A glycine lies in an exposed strand of the target, a carboxypeptidase regulatory-like domain-containing protein from Gemmatimonas, leaving its backbone open to an approaching nanobody. Nothing here rests on a binding measurement: structures and outcomes alike are computed.

The target sequence is MSATDSSGGSQDYFARIRGTVTRADGASTARAGIGVSCTGSDDQPFGVTADADANGRFEVDLNIPPVFRPLEGPVFACRVLTPYNGLPLVEKTVVIPVGTGTRPVTEVALVIP

The starting nanobody, numbered sequentially along its chain, is QVQLQESGGGLVQAGGSLRLSCAVSGIVSSISMLYWYRQAPGKQRELVAIIIGKDTTSYADSAKGRFTISRDNTKNTVYLQMDNLKPEDTAVYYCNAETFFAGYWGQGTQVTVSS

Co-folded model of the target and the binder:
Amino acid sequence: MSATDSSGGSQDYFARIRGTVTRADGASTARAGIGVSCTGSDDQPFGVTADADANGRFEVDLNIPPVFRPLEGPVFACRVLTPYNGLPLVEKTVVIPVGTGTRPVTEVALVIP
Amino acid sequence: QVQLQESGGGLVQAGGSLRLSCAVSGIVSSISMLYWYRQAPGKQRELVAIIIGKDTTSYADSAKGRFTISRDNTKNTVYLQMDNLKPEDTAVYYCNAETFFAGYWGQGTQVTVSS
Repeated sequence: MSATDSSGGSQDYFARIRGTVTRADGASTARAGIGVSCTGSDDQPFGVTADADANGRFEVDLNIPPVFRPLEGPVFACRVLTPYNGLPLVEKTVVIPVGTGTRPVTEVALVIP
Repeated sequence: QVQLQESGGGLVQAGGSLRLSCAVSGIVSSISMLYWYRQAPGKQRELVAIIIGKDTTSYADSAKGRFTISRDNTKNTVYLQMDNLKPEDTAVYYCNAETFFAGYWGQGTQVTVSS
């Protein structure tokens, strides 16, 4: 139960990004840090992080305050990235749908070359 | 009135060390990701170090083995320790922080390495 919802008519947007990080050489990615940097129509980025588990899986929930304005959809454009194998970053750009009464899930796979 | 302020730059002889700080004031949340960039006169800005979350870090090839990024969450501050400095490291160094609520840039701090 969320007791933090605004009573003034504004609602957070909800999403989940879920996926895997793997290495092309097959080595473990346990505990790899994953960054998620998102922007909407206002070009103001916001970021969250996750860590990969022992199997290279990660998941992050996004509870996005309404001050961040989405793109049509509603969606946000997100960079999902890891510096686990140095620079330049390993990343993918994904367009994530968001909900106000649901939590859409977007799947992402990162492969460290 | 959120601001990032870099400090710790200056003039140093080749082989020397400097510790840069990026302090964030006026924010209500932790830094999720922080990037250190540098830009020398007439060159494009380049990413030299990143920290994601608690301790996931990476470095440009030109910085590996010499630069170390670290964070102190109790002070909302991220550091760049720069050792064995070379004249090629001369640049303005900028921090860029992303929090859950916004991204922020500092004004830059000059690092000058004389031979």

That glycine is the target's Gly47, whose backbone hydrogen-bonds to Ser32 in the binder's CDR1 and Thr99 in CDR3. CDR2 covers a neighbouring patch around the target's Pro83, Leu87 and Leu89. Each trial swaps binder residues in the best design so far, called the template.

In trial 1, Ile52Phe/Thr57Trp/Tyr59Phe renders the binder much less sticky in the prediction. In CDR2, Ile52 rests against the target's Gly35, Thr49, Leu81 and Pro83, while Thr57 and Tyr59 only graze the surface. The variant has no reliable pose. A rigid ring may not fit where isoleucine does, but the swaps cannot be judged separately.

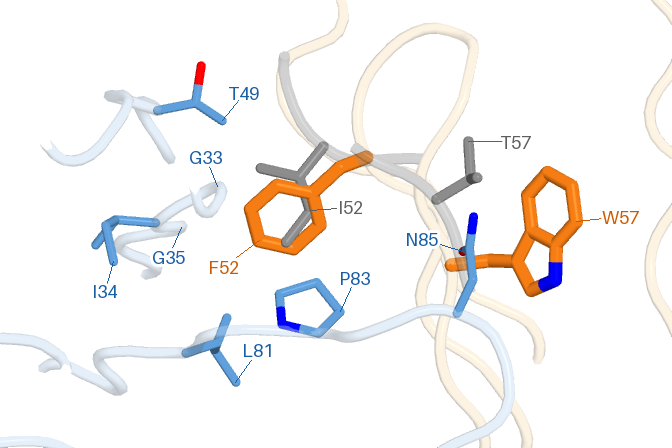
Ile52Phe and Thr57Trp near target Gly35, Thr49, Leu81 and Pro83, with old side chains gray, new ones orange and target residues blue. In every panel, a dashed line is a polar contact in that particular model; some don't hold up in repeat predictions, and the text doesn't count them.

With Gly53Arg/Thr56Gln/Ser58Pro, trial 2, the binder is expected to bind far less avidly. No convincing complex emerges from these CDR2 swaps. The template's Ser58 hydrogen-bonds to the backbone of target Pro83, Gly86 and Leu87. Proline lacks the hydroxyl and constrains the chain, making it a plausible, unproven culprit.

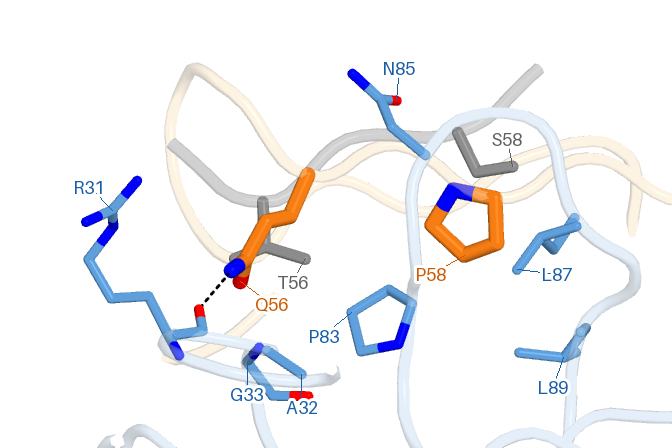
Ser58Pro and Thr56Gln near target Gly33, Pro83 and Leu87.

In trial 3, predicted binding with Ile50Leu worsens. Ile50 of CDR2 sits against the target's Pro83 and Leu89, and the leucine variant cannot be placed with confidence. Leucine is equally large and similarly hydrophobic but branches one carbon farther out, so shape appears to matter here.

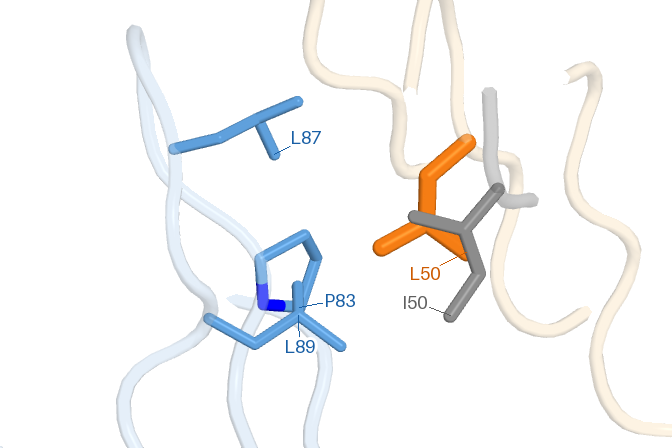
Ile50Leu beside target Pro83, Leu87 and Leu89.

Trial 4 is Phe100Arg, and the computed verdict is an improved binder. This CDR3 position gives up ring contacts with the target's Val48 and Pro65 and gains a main-chain hydrogen bond to target Gly47. Losing the ring may let the loop settle against the strand, though such a bond does not require arginine. The variant becomes the template.

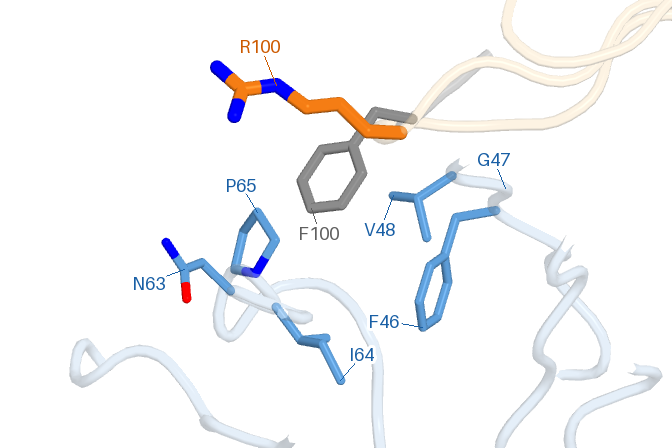
Phe100Arg near target Gly47, Val48 and Pro65.

Relative to this template, Lys54Arg/Phe101Met/Ala102Gly in trial 5 makes a far better predicted binder. Position 54 in CDR2 still has no lasting contact. In CDR3, Met101 touches target Pro65 as phenylalanine does, and Gly102, like alanine, only brushes target Pro45, Phe46 and Phe68. The contacts do not explain the gain, and all three swaps are carried forward.

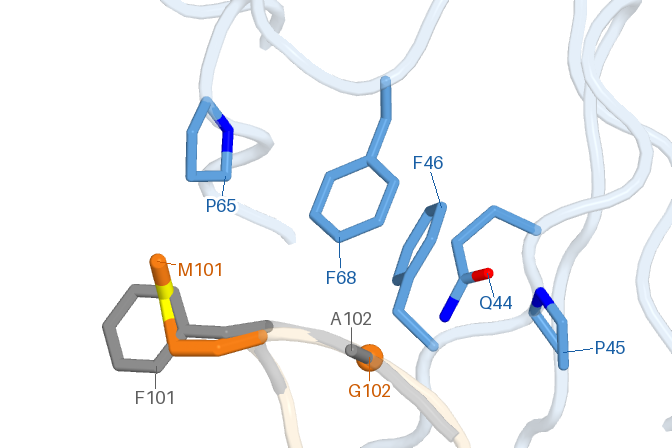
Phe101Met and Ala102Gly near target Pro45, Phe46, Pro65 and Phe68.

In trial 6, Thr56Asn leaves the modelled binder about as sticky as before. Asparagine, another small polar residue, keeps threonine's hydrogen bond to the backbone of target Gly33. Both it and the binder's Ile50 lose touch with target Pro83, apparently at little cost. The template keeps threonine.

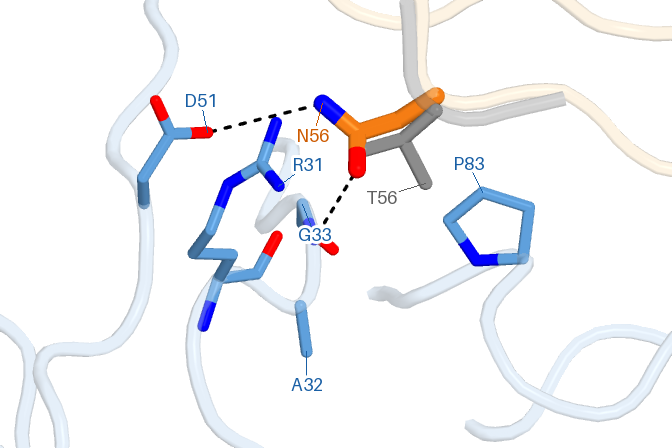
Thr56Asn near target Gly33 and Pro83.

With Ser58Arg/Tyr59Met/Gly103Glu, trial 7, the binder is predicted to bind less avidly. Arg58 still lies against the target's Pro83, Gly86 and Leu87 but loses serine's hydrogen bonds to that loop, which may account for the decline. Met59 remains peripheral, and Glu103 in CDR3 keeps its main-chain bond to target Pro45.

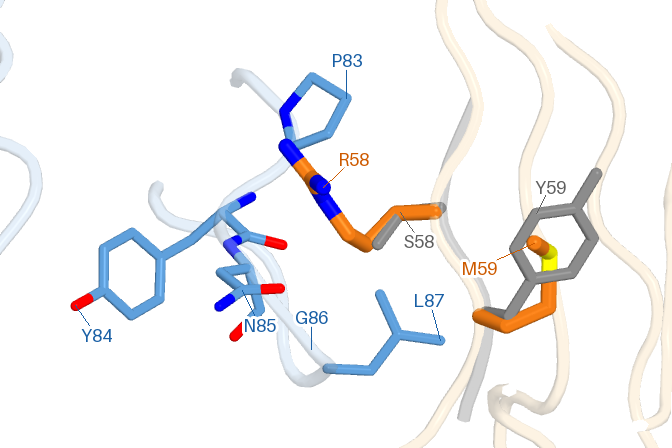
Ser58Arg and Tyr59Met along the target loop from Pro83 to Leu87.

In trial 8, computed binding with Ile52Leu/Thr56Asn/Arg100Asn worsens. Leu52 keeps most of isoleucine's contacts but loses target Leu81, which the binder's Met33 now touches. Asn100 preserves the main-chain bond to target Gly47. Since Thr56Asn alone is neutral, suspicion falls on the other two swaps or on the combination.

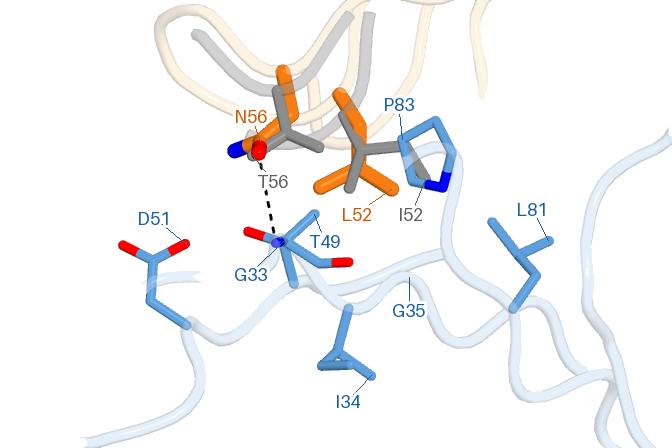
Ile52Leu and Thr56Asn near target Gly33, Thr49, Leu81 and Pro83.

Trial 9, Gly103Ser, is predicted to give an equivalent binder. The main-chain bond to target Pro45 survives, and serine adds packing there. The binder's Glu98 also settles against target Ser37, Phe46 and Gly47. Extra contacts need not bring extra affinity, and the template retains glycine.

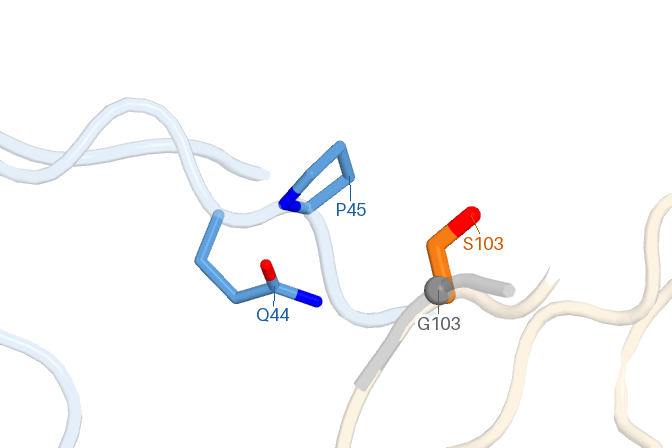
Gly103Ser beside target Gln44 and Pro45.

Compared with the template, Ser32Ala in trial 10 leaves predicted binding essentially level. Alanine forfeits the hydrogen bond to target Gly47 but nestles against that residue and Val48. The hydroxyl thus seems dispensable, although the template keeps it.

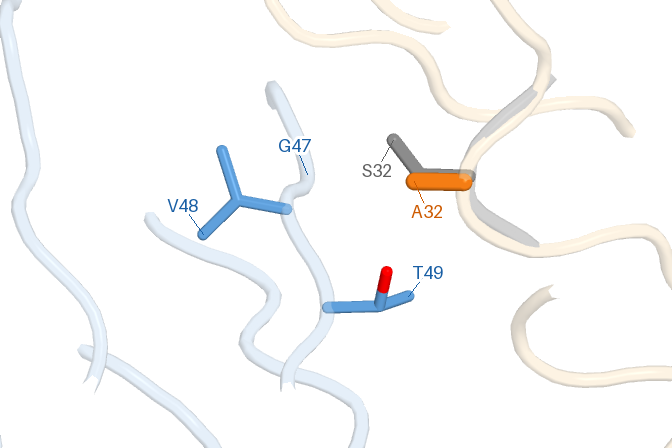
Ser32Ala against target Gly47, Val48 and Thr49.

In trial 11, Ser58Leu/Thr99Ile/Arg100Ile renders the modelled binder far less sticky. Both new isoleucines keep their main-chain bonds to target Gly47, and Ile100 adds contact with target Val48. Leu58, however, cannot replace serine's hydrogen bonds to target Gly86 and Leu87, and the binder's Ile50 loses target Leu89. Covering backbone polar groups without pairing them may be costly, though the CDR3 swaps could contribute.

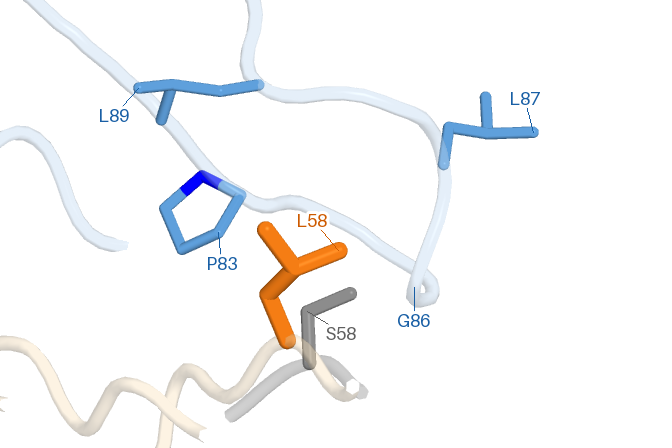
Ser58Leu near target Pro83, Gly86, Leu87 and Leu89.

With Ile52Arg/Met101Tyr/Gly103Phe, trial 12, the binder is expected to bind much less avidly. No dependable pose is found. Arginine brings a charge to isoleucine's largely nonpolar seat by target Leu81 and Pro83, while the new rings add bulk near target Pro65 and Pro45. Either could disturb the fit.

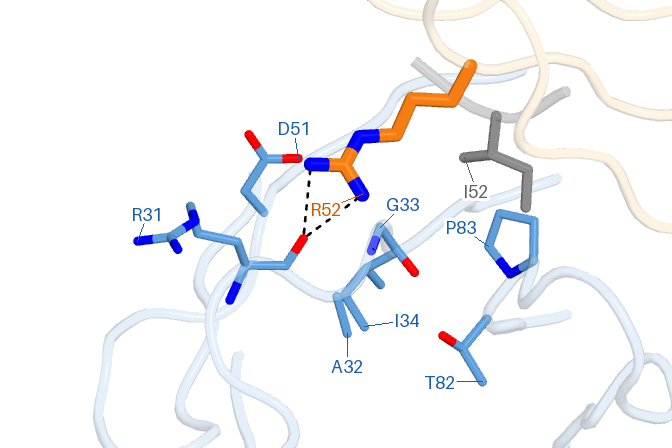
Ile52Arg near target Gly33, Ile34, Asp51 and Pro83.

In trial 13, predicted binding with Ile50Lys/Thr57Asp/Arg100Asp worsens sharply. The placement of the binder is again uncertain. Lysine probably suits the hydrophobic patch at target Pro83 and Leu89 poorly, but the two new acidic side chains may share the blame.

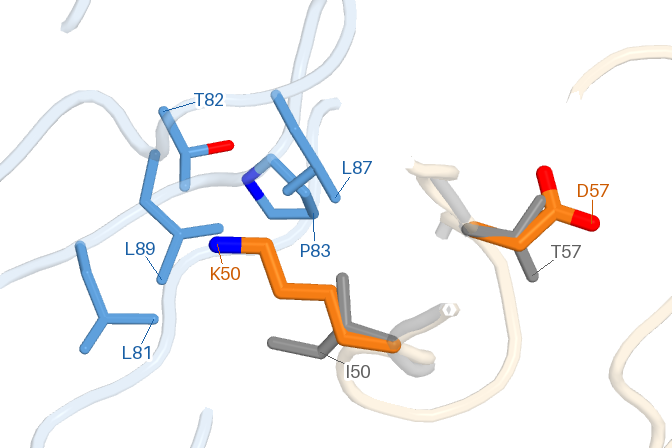
Ile50Lys and Thr57Asp near target Pro83, Leu87 and Leu89, with the variant laid onto the earlier design's pose.

Trial 14 is Ser32Asn/Gly53Phe/Tyr59Leu, and the computed verdict is a badly impaired binder. Asn32 keeps the hydrogen bond to target Gly47, Leu59 stays marginal, and Phe53 finds no steady partner. The binder's Ile52 loses target Gly35 and Leu81, while Arg54 gains a salt bridge to target Asp51. This mixture does not clearly explain so large a drop.

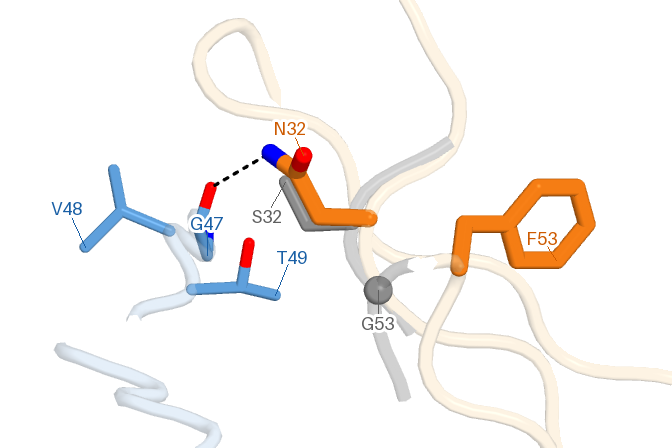
Ser32Asn and Gly53Phe near target Gly47, Val48 and Thr49.

Relative to the template, Val28Thr/Gly53Arg/Thr56Asn in trial 15 makes a better predicted binder. Where glycine hardly reaches the target, Arg53 packs against its Thr49 and Ala50, hydrogen-bonds to Thr49 and forms a salt bridge with Asp51. The binder's Thr57 and Ser58 gain bonds to the backbone of target Asn85, although Asn56 lacks the bond to target Gly33 and Ile52 loses some packing. Thr28 in CDR1 makes no stable contact.

Arg53 is the likeliest contributor, but it is not tested alone. Its presence in trial 2 shows how companion swaps can change the picture. All three swaps enter the template.

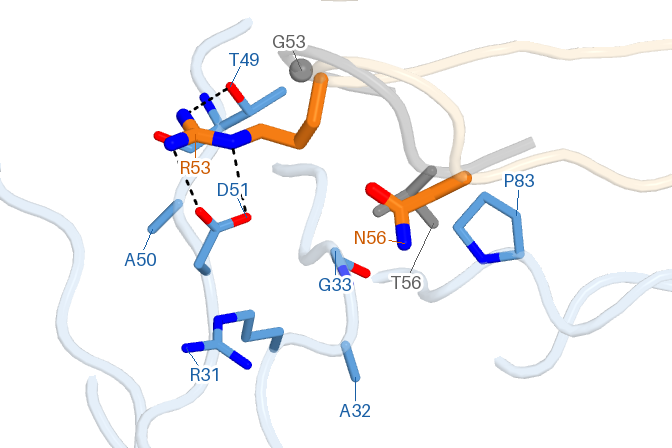
Thr56Asn and Gly53Arg near target Gly33, Thr49, Asp51 and Pro83.

In trial 16, Met33Val/Arg53Asn/Thr99Tyr renders the binder much less sticky in the model. The pose shifts, and none of the new residues holds a steady contact. Gone are Met33's packing on target Gly35, Ser37, Gly47 and Leu81, Arg53's salt bridge and Thr99's main-chain bond. The binder's Ser32 also leaves the strand. Removing several supports together probably dislodges the interface.

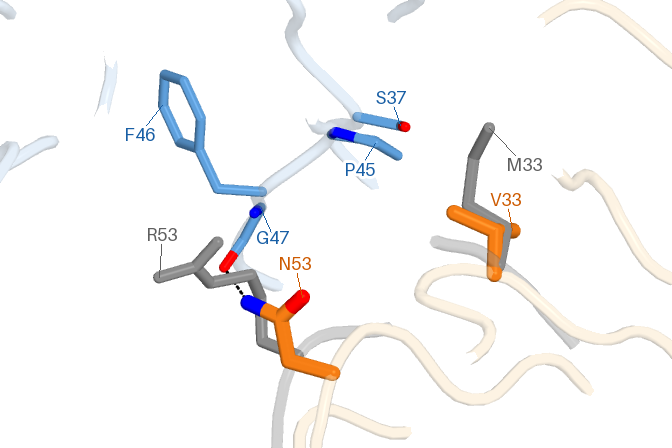
Arg53Asn and Met33Val with target Ser37, Pro45, Phe46 and Gly47, the old binder laid onto the new pose.

With Ser32Ala/Met33Phe/Gly103Ser, trial 17, the binder is expected to bind about as before. Ala32 and Ser103 behave much as they do singly, while Phe33 retains methionine's contacts and adds target Val36. The shallow surface beside the target's glycines apparently accommodates a ring. The template is unchanged.

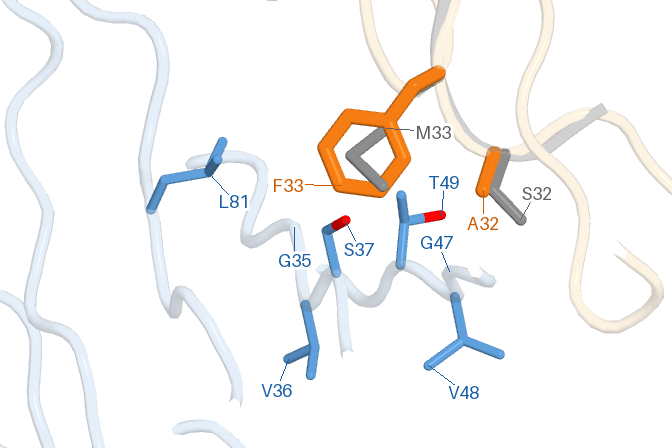
Met33Phe and Ser32Ala near target Gly35, Ser37, Gly47 and Leu81.

The best design is therefore that of trial 15, carrying Val28Thr/Gly53Arg/Lys54Arg/Thr56Asn/Phe100Arg/Phe101Met/Ala102Gly. It is predicted to bind far better than the starting nanobody, through a confidently modelled interface.

Its sequence is QVQLQESGGGLVQAGGSLRLSCAVSGITSSISMLYWYRQAPGKQRELVAIIIRRDNTSYADSAKGRFTISRDNTKNTVYLQMDNLKPEDTAVYYCNAETRMGGYWGQGTQVTVSS

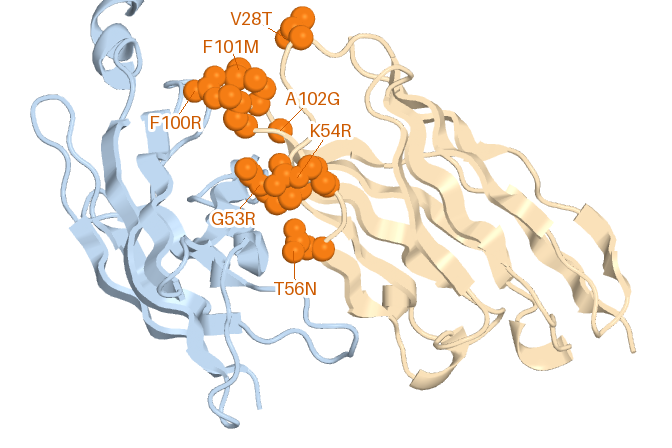
The whole final complex, with the target pale blue, the binder pale orange and side chains that differ from the start as orange spheres.

The predictions favor a binder that pairs with this target's exposed backbone. In CDR3, positions 99 and 100 bond to target Gly47 and position 103 to target Pro45. Arginine is preferred to phenylalanine at 100, with Met101 and Gly102 favored as part of a group. In CDR2, the small, polar Ser58 suits the target loop around Gly86, and the long, positive Arg53 reaches target Asp51.

The favored nonpolar contacts are isoleucines at binder positions 50 and 52, against target Pro83, and methionine or phenylalanine at 33. There is latitude for serine or alanine at 32, threonine or asparagine at 56, and glycine or serine at 103. The predictions argue against even leucine at 50. Less certainly, since the evidence comes from combined swaps, they also argue against replacing Ile52 or Ser58, or shortening Met33 and Arg53.